Q: What surface does this nanobody cover on its target, a DUF721 domain-containing protein from the bacterial candidate phyla?

The target sequence is MNERMKNWQVVEKWAEIVGDRIAEHTRATGVDSKNLFVEVDNPMWQSQLFLMKESIIKKIKKYSVNIKDIKFHIASSSRSSEEHV

The starting nanobody is QVKLQESGGGLVQPGESLTLSCAVSVRVSDIYLLGWYRQAPGKQREMVASINTEGKTGYLDSVKGRFTVSRDNTKNTVKLQMNSLKPEDTAIYYCNAIRRVGSKYYIYWGQGTQVTVSS

In silico complex, binder last:
């Protein structure tokens, strides 16, 4: 399996890598040679996953050794009623 | 309601340092998550650093080893020490606080402070 396919496998296997609870709040959207891109549904989960990034990258290495970072960004619909109460 | 006020931004040369400070209107020990985001012109806001109530920290990979987030419970501030600054660090930097009340999370943002690293 070439390096592009190994990187793409991480996107496809995101829910298995992180587990169902994290996967309910996230979506792996793409990958480049070194980065995995993940949408997150709110800043609370973004910050929690940011603290977990290194442990998630260790799990990713079962599929690809090239991915060095995860870029977490907020999905456009995530700024719902919990932001300013 | 939580109010956040950033300070310490400015214009610097590559390789220099800045310390950003964020004043928090409630005790920082009562805030579930504190952090710093940045937004460069034409780009989406990205998380730079985060710190939890236990003092665990996380960093954007490109700033790891150069930036340090900390909190000062006596001064009710959160700080971002930025060393070895590069032109790509140029952005508006925002303080962020996430407060937990029961089962809900409330998200607060500061107004931002400009950091400019000349090329």

A: It covers a largely helical stretch from the target's Pro43 to Glu54, a neighbouring strand around Asp69 and the tail around Glu83. Numbering runs sequentially along each chain, without an antibody scheme. All structures and binding changes here are computed, not measured. Each round is compared with the parent, the best design so far.

Q: What does Y32R+Y106I do to affinity for the target?

A: It leaves predicted affinity about where it was. In CDR1, Tyr32 hydrogen-bonds to the target's Gln48, while arginine finds no lasting partner. In CDR3, Tyr106 only grazes the target's Glu82, and isoleucine is similarly peripheral. The hydrogen bond seems dispensable, and the starting design remains the parent.

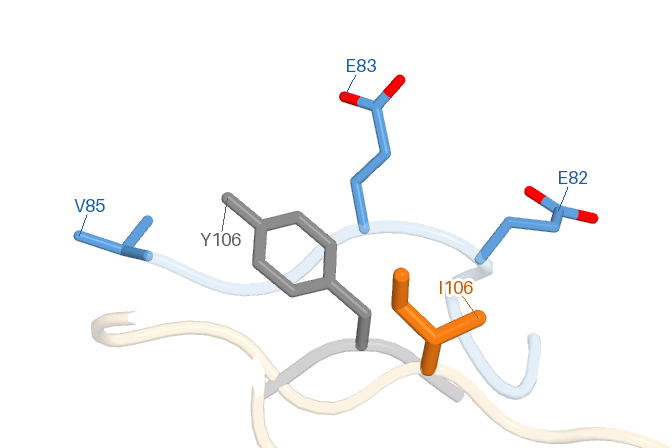
Y106I is shown near the target's Glu82, Glu83 and Val85, with the old side chain gray, the new one orange and target residues blue. The close-ups each come from a single predicted structure, whose polar contacts are dashed; the text counts only contacts that most of the models share.

Q: How does G58M look for binding?

A: Very poor; predicted binding deteriorates sharply. Gly58 in CDR2 lies just against the target's Phe50 and Leu51. With methionine, the nanobody can no longer be placed reliably, so there are no new contacts to read. Possibly a side chain has no room here.

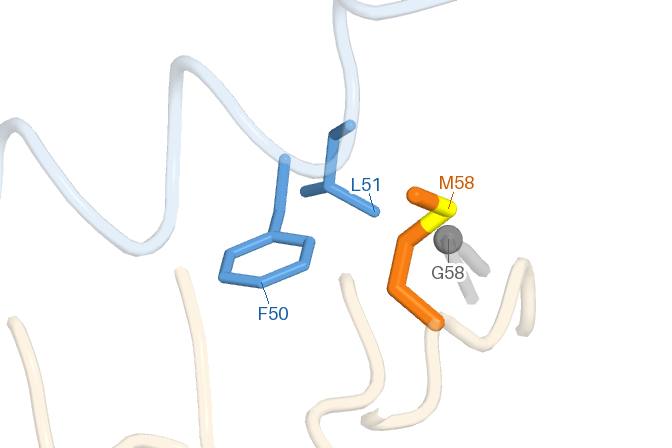
G58M is shown with the target's Phe50 and Leu51.

Q: If I introduce Y105K+Y106I, does binding go down?

A: Yes, predicted binding drops steeply, and the complex has no dependable arrangement. Tyr105 in CDR3 rests against the target's Met44, a hydrophobic partner ill suited to a charged lysine. Since Y106I is tolerated alongside Y32R, suspicion falls on the lysine, though it is not tested alone.

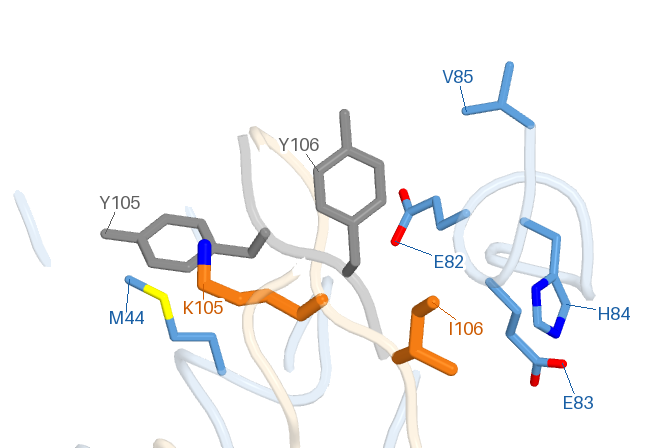
Y105K+Y106I is shown with the target's Met44 and its tail from Glu82 to Val85.

Q: What does I107A do to the binder's affinity?

A: Nothing meaningful; computed affinity holds steady. Ile107 in CDR3 touches the target's Pro43 and Glu83, and alanine keeps only Pro43. The binder's Trp109 trades its hydrogen bond to Glu83 for contact with Pro43, and Tyr32 loses its bond to the target's Gln48. Isoleucine's full bulk appears unnecessary, but the parent stays.

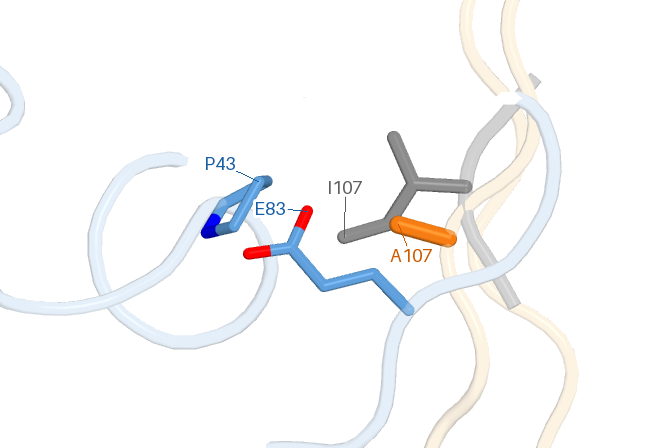
I107A is shown with the target's Pro43 and Glu83.

Q: Explain briefly how Y32F+L33I changes binding.

A: It leaves predicted binding much as it is. Without a hydroxyl, Phe32 cannot hydrogen-bond to the target's Gln48, and leans against that residue and Met44 instead. Next door in CDR1, Leu33 meets Gln48, while isoleucine also reaches the target's Ser47 and Leu51. The binder's Ser50 loses its hydrogen bond to Ser47. Gains and losses may cancel, and neither substitution is kept.

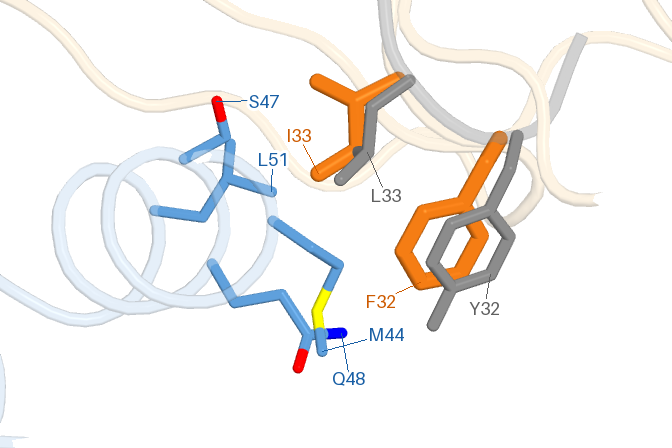
Y32F+L33I is shown with the target's Met44, Ser47, Gln48 and Leu51.

Q: What does L33Y+Y59W do to affinity?

A: It raises predicted affinity, and the pair enters the parent. Tyr33 extends leucine's contact with the target's Gln48 to Ser47 and Leu51, plausibly because a broad ring covers the helix well. In CDR2, Trp59 keeps Tyr59's backbone hydrogen bond to the target's Lys53. The gain comes even though the binder's Tyr32, Ser50 and Trp109 lose their hydrogen bonds. This round alone cannot divide the credit between the substitutions.

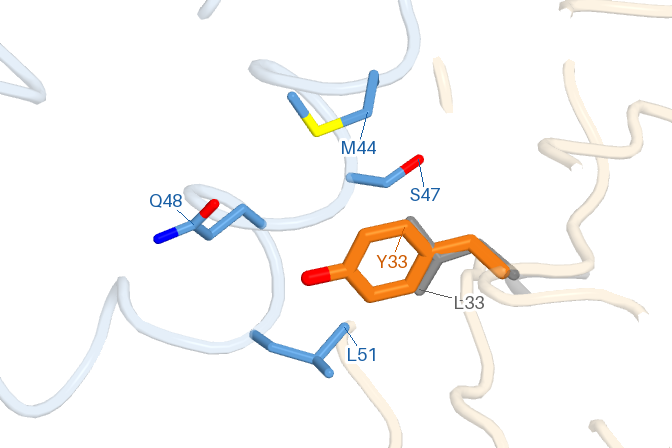
L33Y is shown with the target's Met44, Ser47, Gln48 and Leu51.

Q: How does S50L look for binding?

A: Promising: modelled binding improves, and Leu50 joins the parent. This CDR2 serine only brushes the target's Ser47, Phe50 and Leu51, whereas leucine settles against them, probably filling space over a largely hydrophobic patch. Elsewhere, the binder's Tyr32 meets the target's Met44, and Asp61 gains a backbone hydrogen bond to the target's Asp69. The binder's Met47 gives up its contact with Ser47.

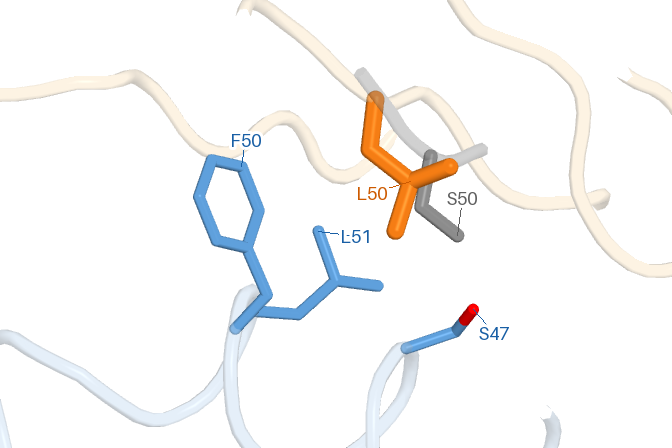
S50L is shown with the target's Ser47, Phe50 and Leu51.

Q: So if I introduce L50R, does binding go down?

A: No, it is predicted to hold steady. Arginine keeps leucine's contacts with the target's Ser47, Phe50 and Leu51 and adds a hydrogen bond to Ser47. Its long hydrocarbon stem may stand in for leucine, with the new bond perhaps offsetting the cost of sheltering a charge. Leucine stays.

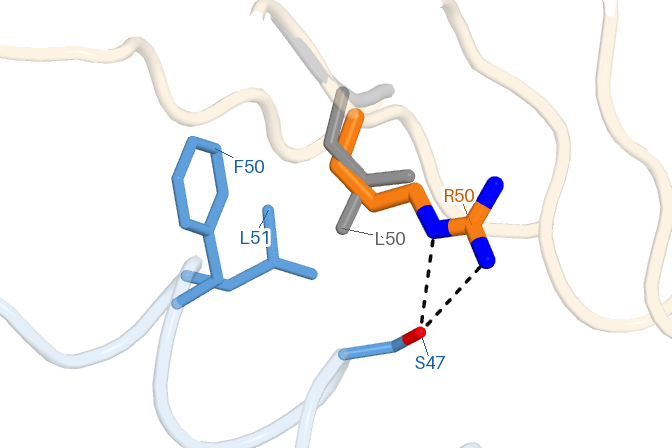
L50R is shown with the target's Ser47, Phe50 and Leu51.

Q: What does N52Q do to the binder's affinity?

A: It lowers computed affinity, so Asn52 is retained. Both residues sit against the target's Leu51 from CDR2, and the contacts do not explain the loss. Glutamine carries the same amide on a longer, more flexible arm, which may fit less neatly.

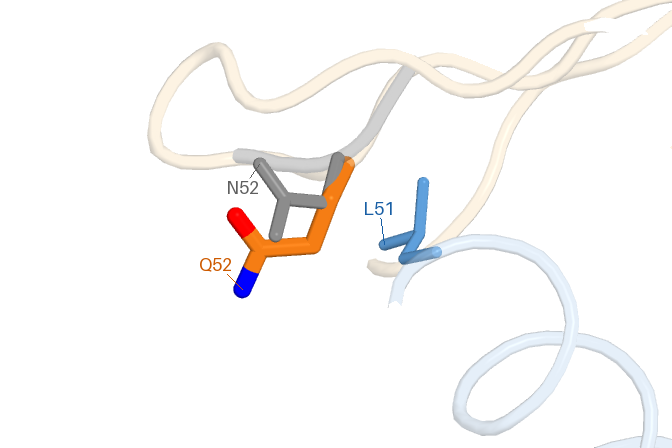
N52Q is shown with the target's Leu51.

Q: How does L50S+K56R change binding?

A: It erodes predicted binding. Serine gives up leucine's close fit with the target's Ser47, Phe50 and Leu51, and CDR2's Arg56 only skims Leu51, where lysine lies against it. The binder's Tyr32 and Tyr33 lose the target's Met44, and Asp61 loses its backbone bond, though Met47 regains the target's Ser47. Undoing S50L could account for the drop, so arginine's share is unclear.

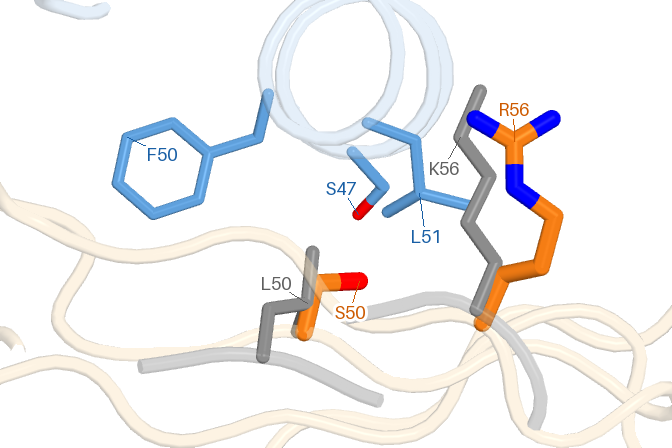
L50S+K56R is shown with the target's Ser47, Phe50 and Leu51.

Q: What does Y105F+Y108W do to affinity?

A: It probably reduces it, though this prediction is uncertain. Phe105 keeps tyrosine's contacts with the target's Asn42 and Met44 and adds Pro43 and Ser80. Also in CDR3, Trp108 reaches the target's Val85, where Tyr108 has no consistent partner. The wider contact does not explain a decline, and neither substitution is carried forward.

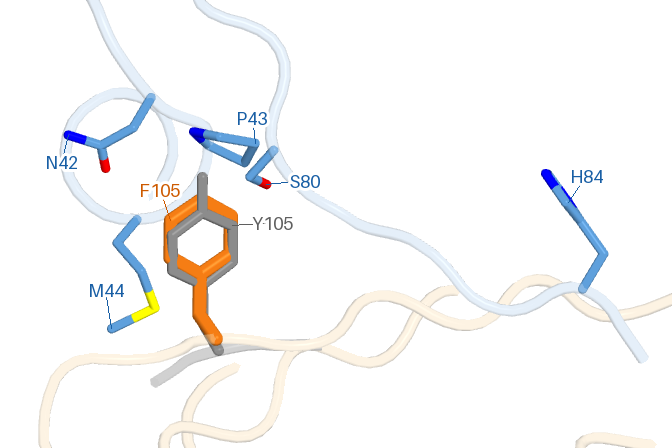
Y105F is shown with the target's Asn42, Pro43, Met44, Ser80 and His84.

Q: How does I107V look for binding?

A: Favorable: predicted binding improves, and this becomes the parent. Valine keeps isoleucine's contact with the target's Pro43 and gains a backbone-to-backbone hydrogen bond with the target's His84. A slightly shorter side chain may let the tail approach CDR3. Alanine brings no gain on the earlier parent, so smaller is not automatically better; valine's branching may help by favoring an extended backbone.

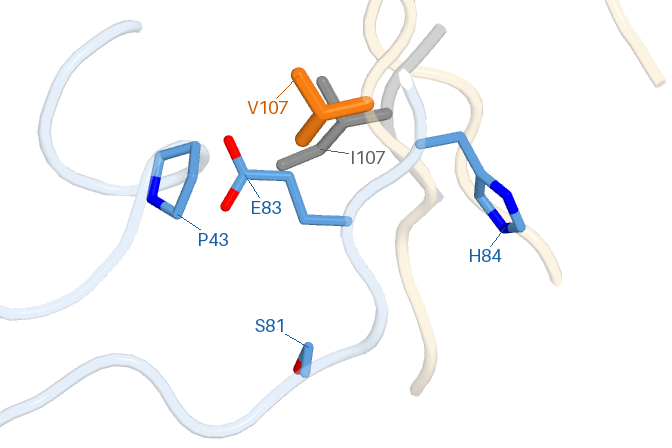
I107V is shown with the target's Pro43, Ser81, Glu83 and His84.

Q: If I introduce T57S, does binding go down?

A: No, computed binding stays level. Threonine and serine at this CDR2 position both have only glancing contact with the target's Leu51, so the missing methyl group seems to matter little. The parent keeps Thr57.

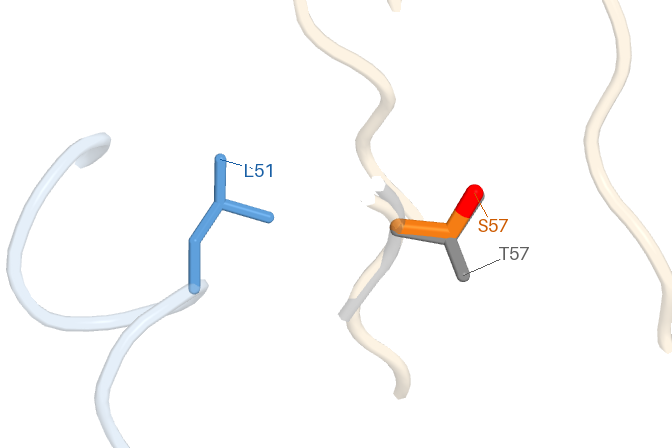
T57S is shown with the target's Leu51.

Q: What does Y33L do to the binder's affinity?

A: It lowers predicted affinity greatly. In this parent, Tyr33 spans the target's Met44, Ser47 and Leu51, and leucine falls short of Met44. The binder's Leu50 and Lys56 also lose the target's Leu51, and Ile98 loses Pro43, although Tyr32 recovers its hydrogen bond to Gln48. This substitution isolates Tyr33, and suggests that its ring helps seat the neighbouring loops too.

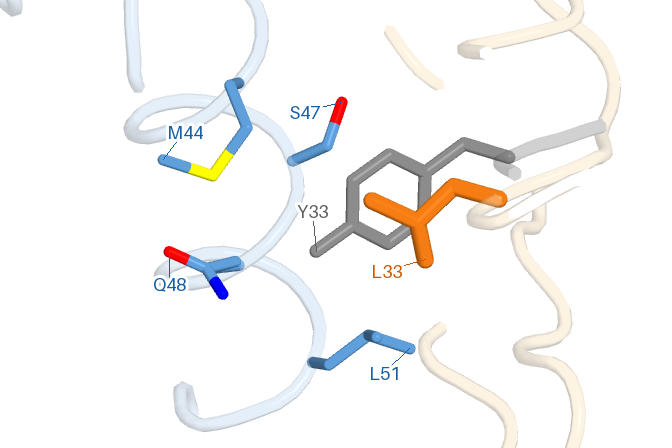
Y33L is shown with the target's Met44, Ser47, Gln48 and Leu51.

Q: Explain briefly how G58L changes binding.

A: It erodes predicted binding severely. Glycine's light contact with the target's Phe50 and Leu51 gives way to a complex with no trustworthy placement. Leucine and methionine would both suit those partners chemically, so their shared result suggests a lack of room, or a backbone shape that needs glycine.

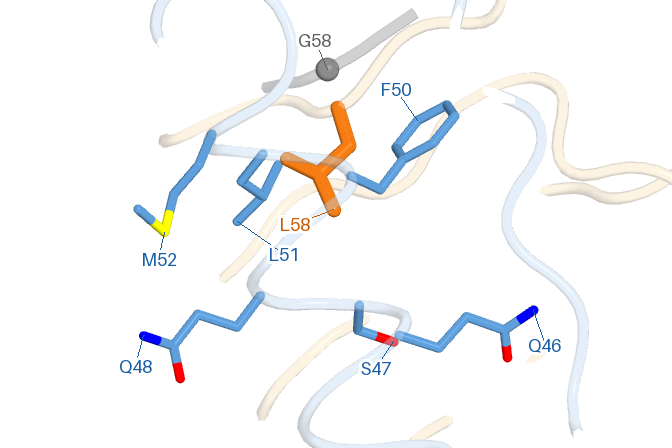
G58L is laid onto the parent's pose, beside target residues including Ser47, Phe50 and Leu51.

Q: What does Y32V do to affinity?

A: It leaves modelled affinity essentially alone. Valine touches the target's Met44 just as tyrosine does. Together with the arginine and phenylalanine variants, this suggests that the binder's position 32 is permissive. Tyr32 stays.

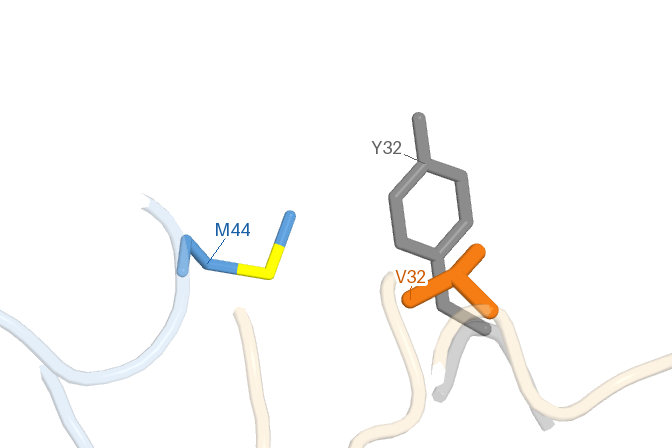
Y32V is shown with the target's Met44.

Q: How does L50G+Y108N look for binding?

A: Unremarkable, with predicted binding about unchanged. Glycine retains only faint contact with the target's Phe50 and Leu51, and Asn108 drops tyrosine's contact with the target's His84. The binder's Tyr33 also loses Met44. Meanwhile, the binder's Tyr32 and Tyr37 gain hydrogen bonds to the target's Gln48 and Gln46, respectively, which may compensate. The parent stays, but Leu50 is apparently not indispensable.

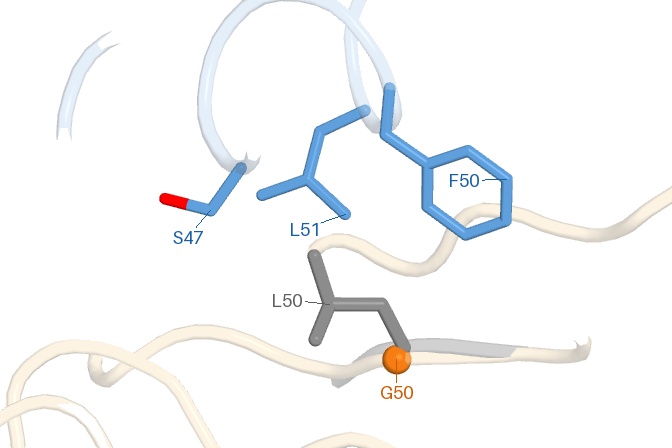
L50G is shown with the target's Ser47, Phe50 and Leu51.

Q: Which design comes out best overall?

A: The one carrying L33Y+S50L+Y59W+I107V. It is predicted to bind far better than the starting nanobody, with moderate confidence in the modelled interface.

Its sequence is QVKLQESGGGLVQPGESLTLSCAVSVRVSDIYYLGWYRQAPGKQREMVALINTEGKTGWLDSVKGRFTVSRDNTKNTVKLQMNSLKPEDTAIYYCNAIRRVGSKYYVYWGQGTQVTVSS

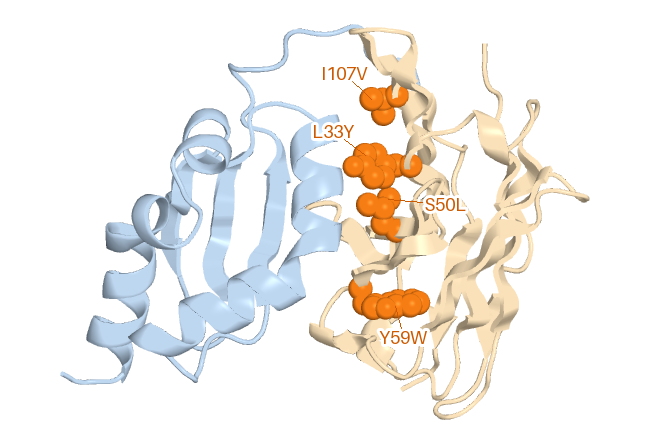
The whole final complex is shown with the target pale blue, the binder pale orange and the side chains that differ from the start as orange spheres.

Q: What does this target want from a binder?

A: The predictions favor close coverage of its helix, especially Pro43, Met44, Ser47, Phe50 and Leu51. On the binder, the clearest preferences are tyrosine's broad ring at 33 and glycine at 58. Leucine at 50 beats serine, though arginine does as well, and glycine is tolerated alongside Y108N. Asparagine suits 52 better than glutamine.

In CDR3, they favor valine at 107, touching the target's Pro43 while its backbone pairs with His84, and keeping tyrosine at 105 over the target's Met44. Trp59 bonds through its backbone to the target's Lys53, but its side chain's value is not isolated. In the framework, Glu46 forms a salt bridge with the target's Lys71 and Met47 lies against its Gln46 and Phe50, though neither is varied. Binder positions 32, 57 and 106 appear tolerant.

The predictions argue against bulk at 58, shrinking Tyr33 to leucine and, less directly, lysine at 105. Extra contacts or hydrogen bonds alone do not guarantee better predicted binding.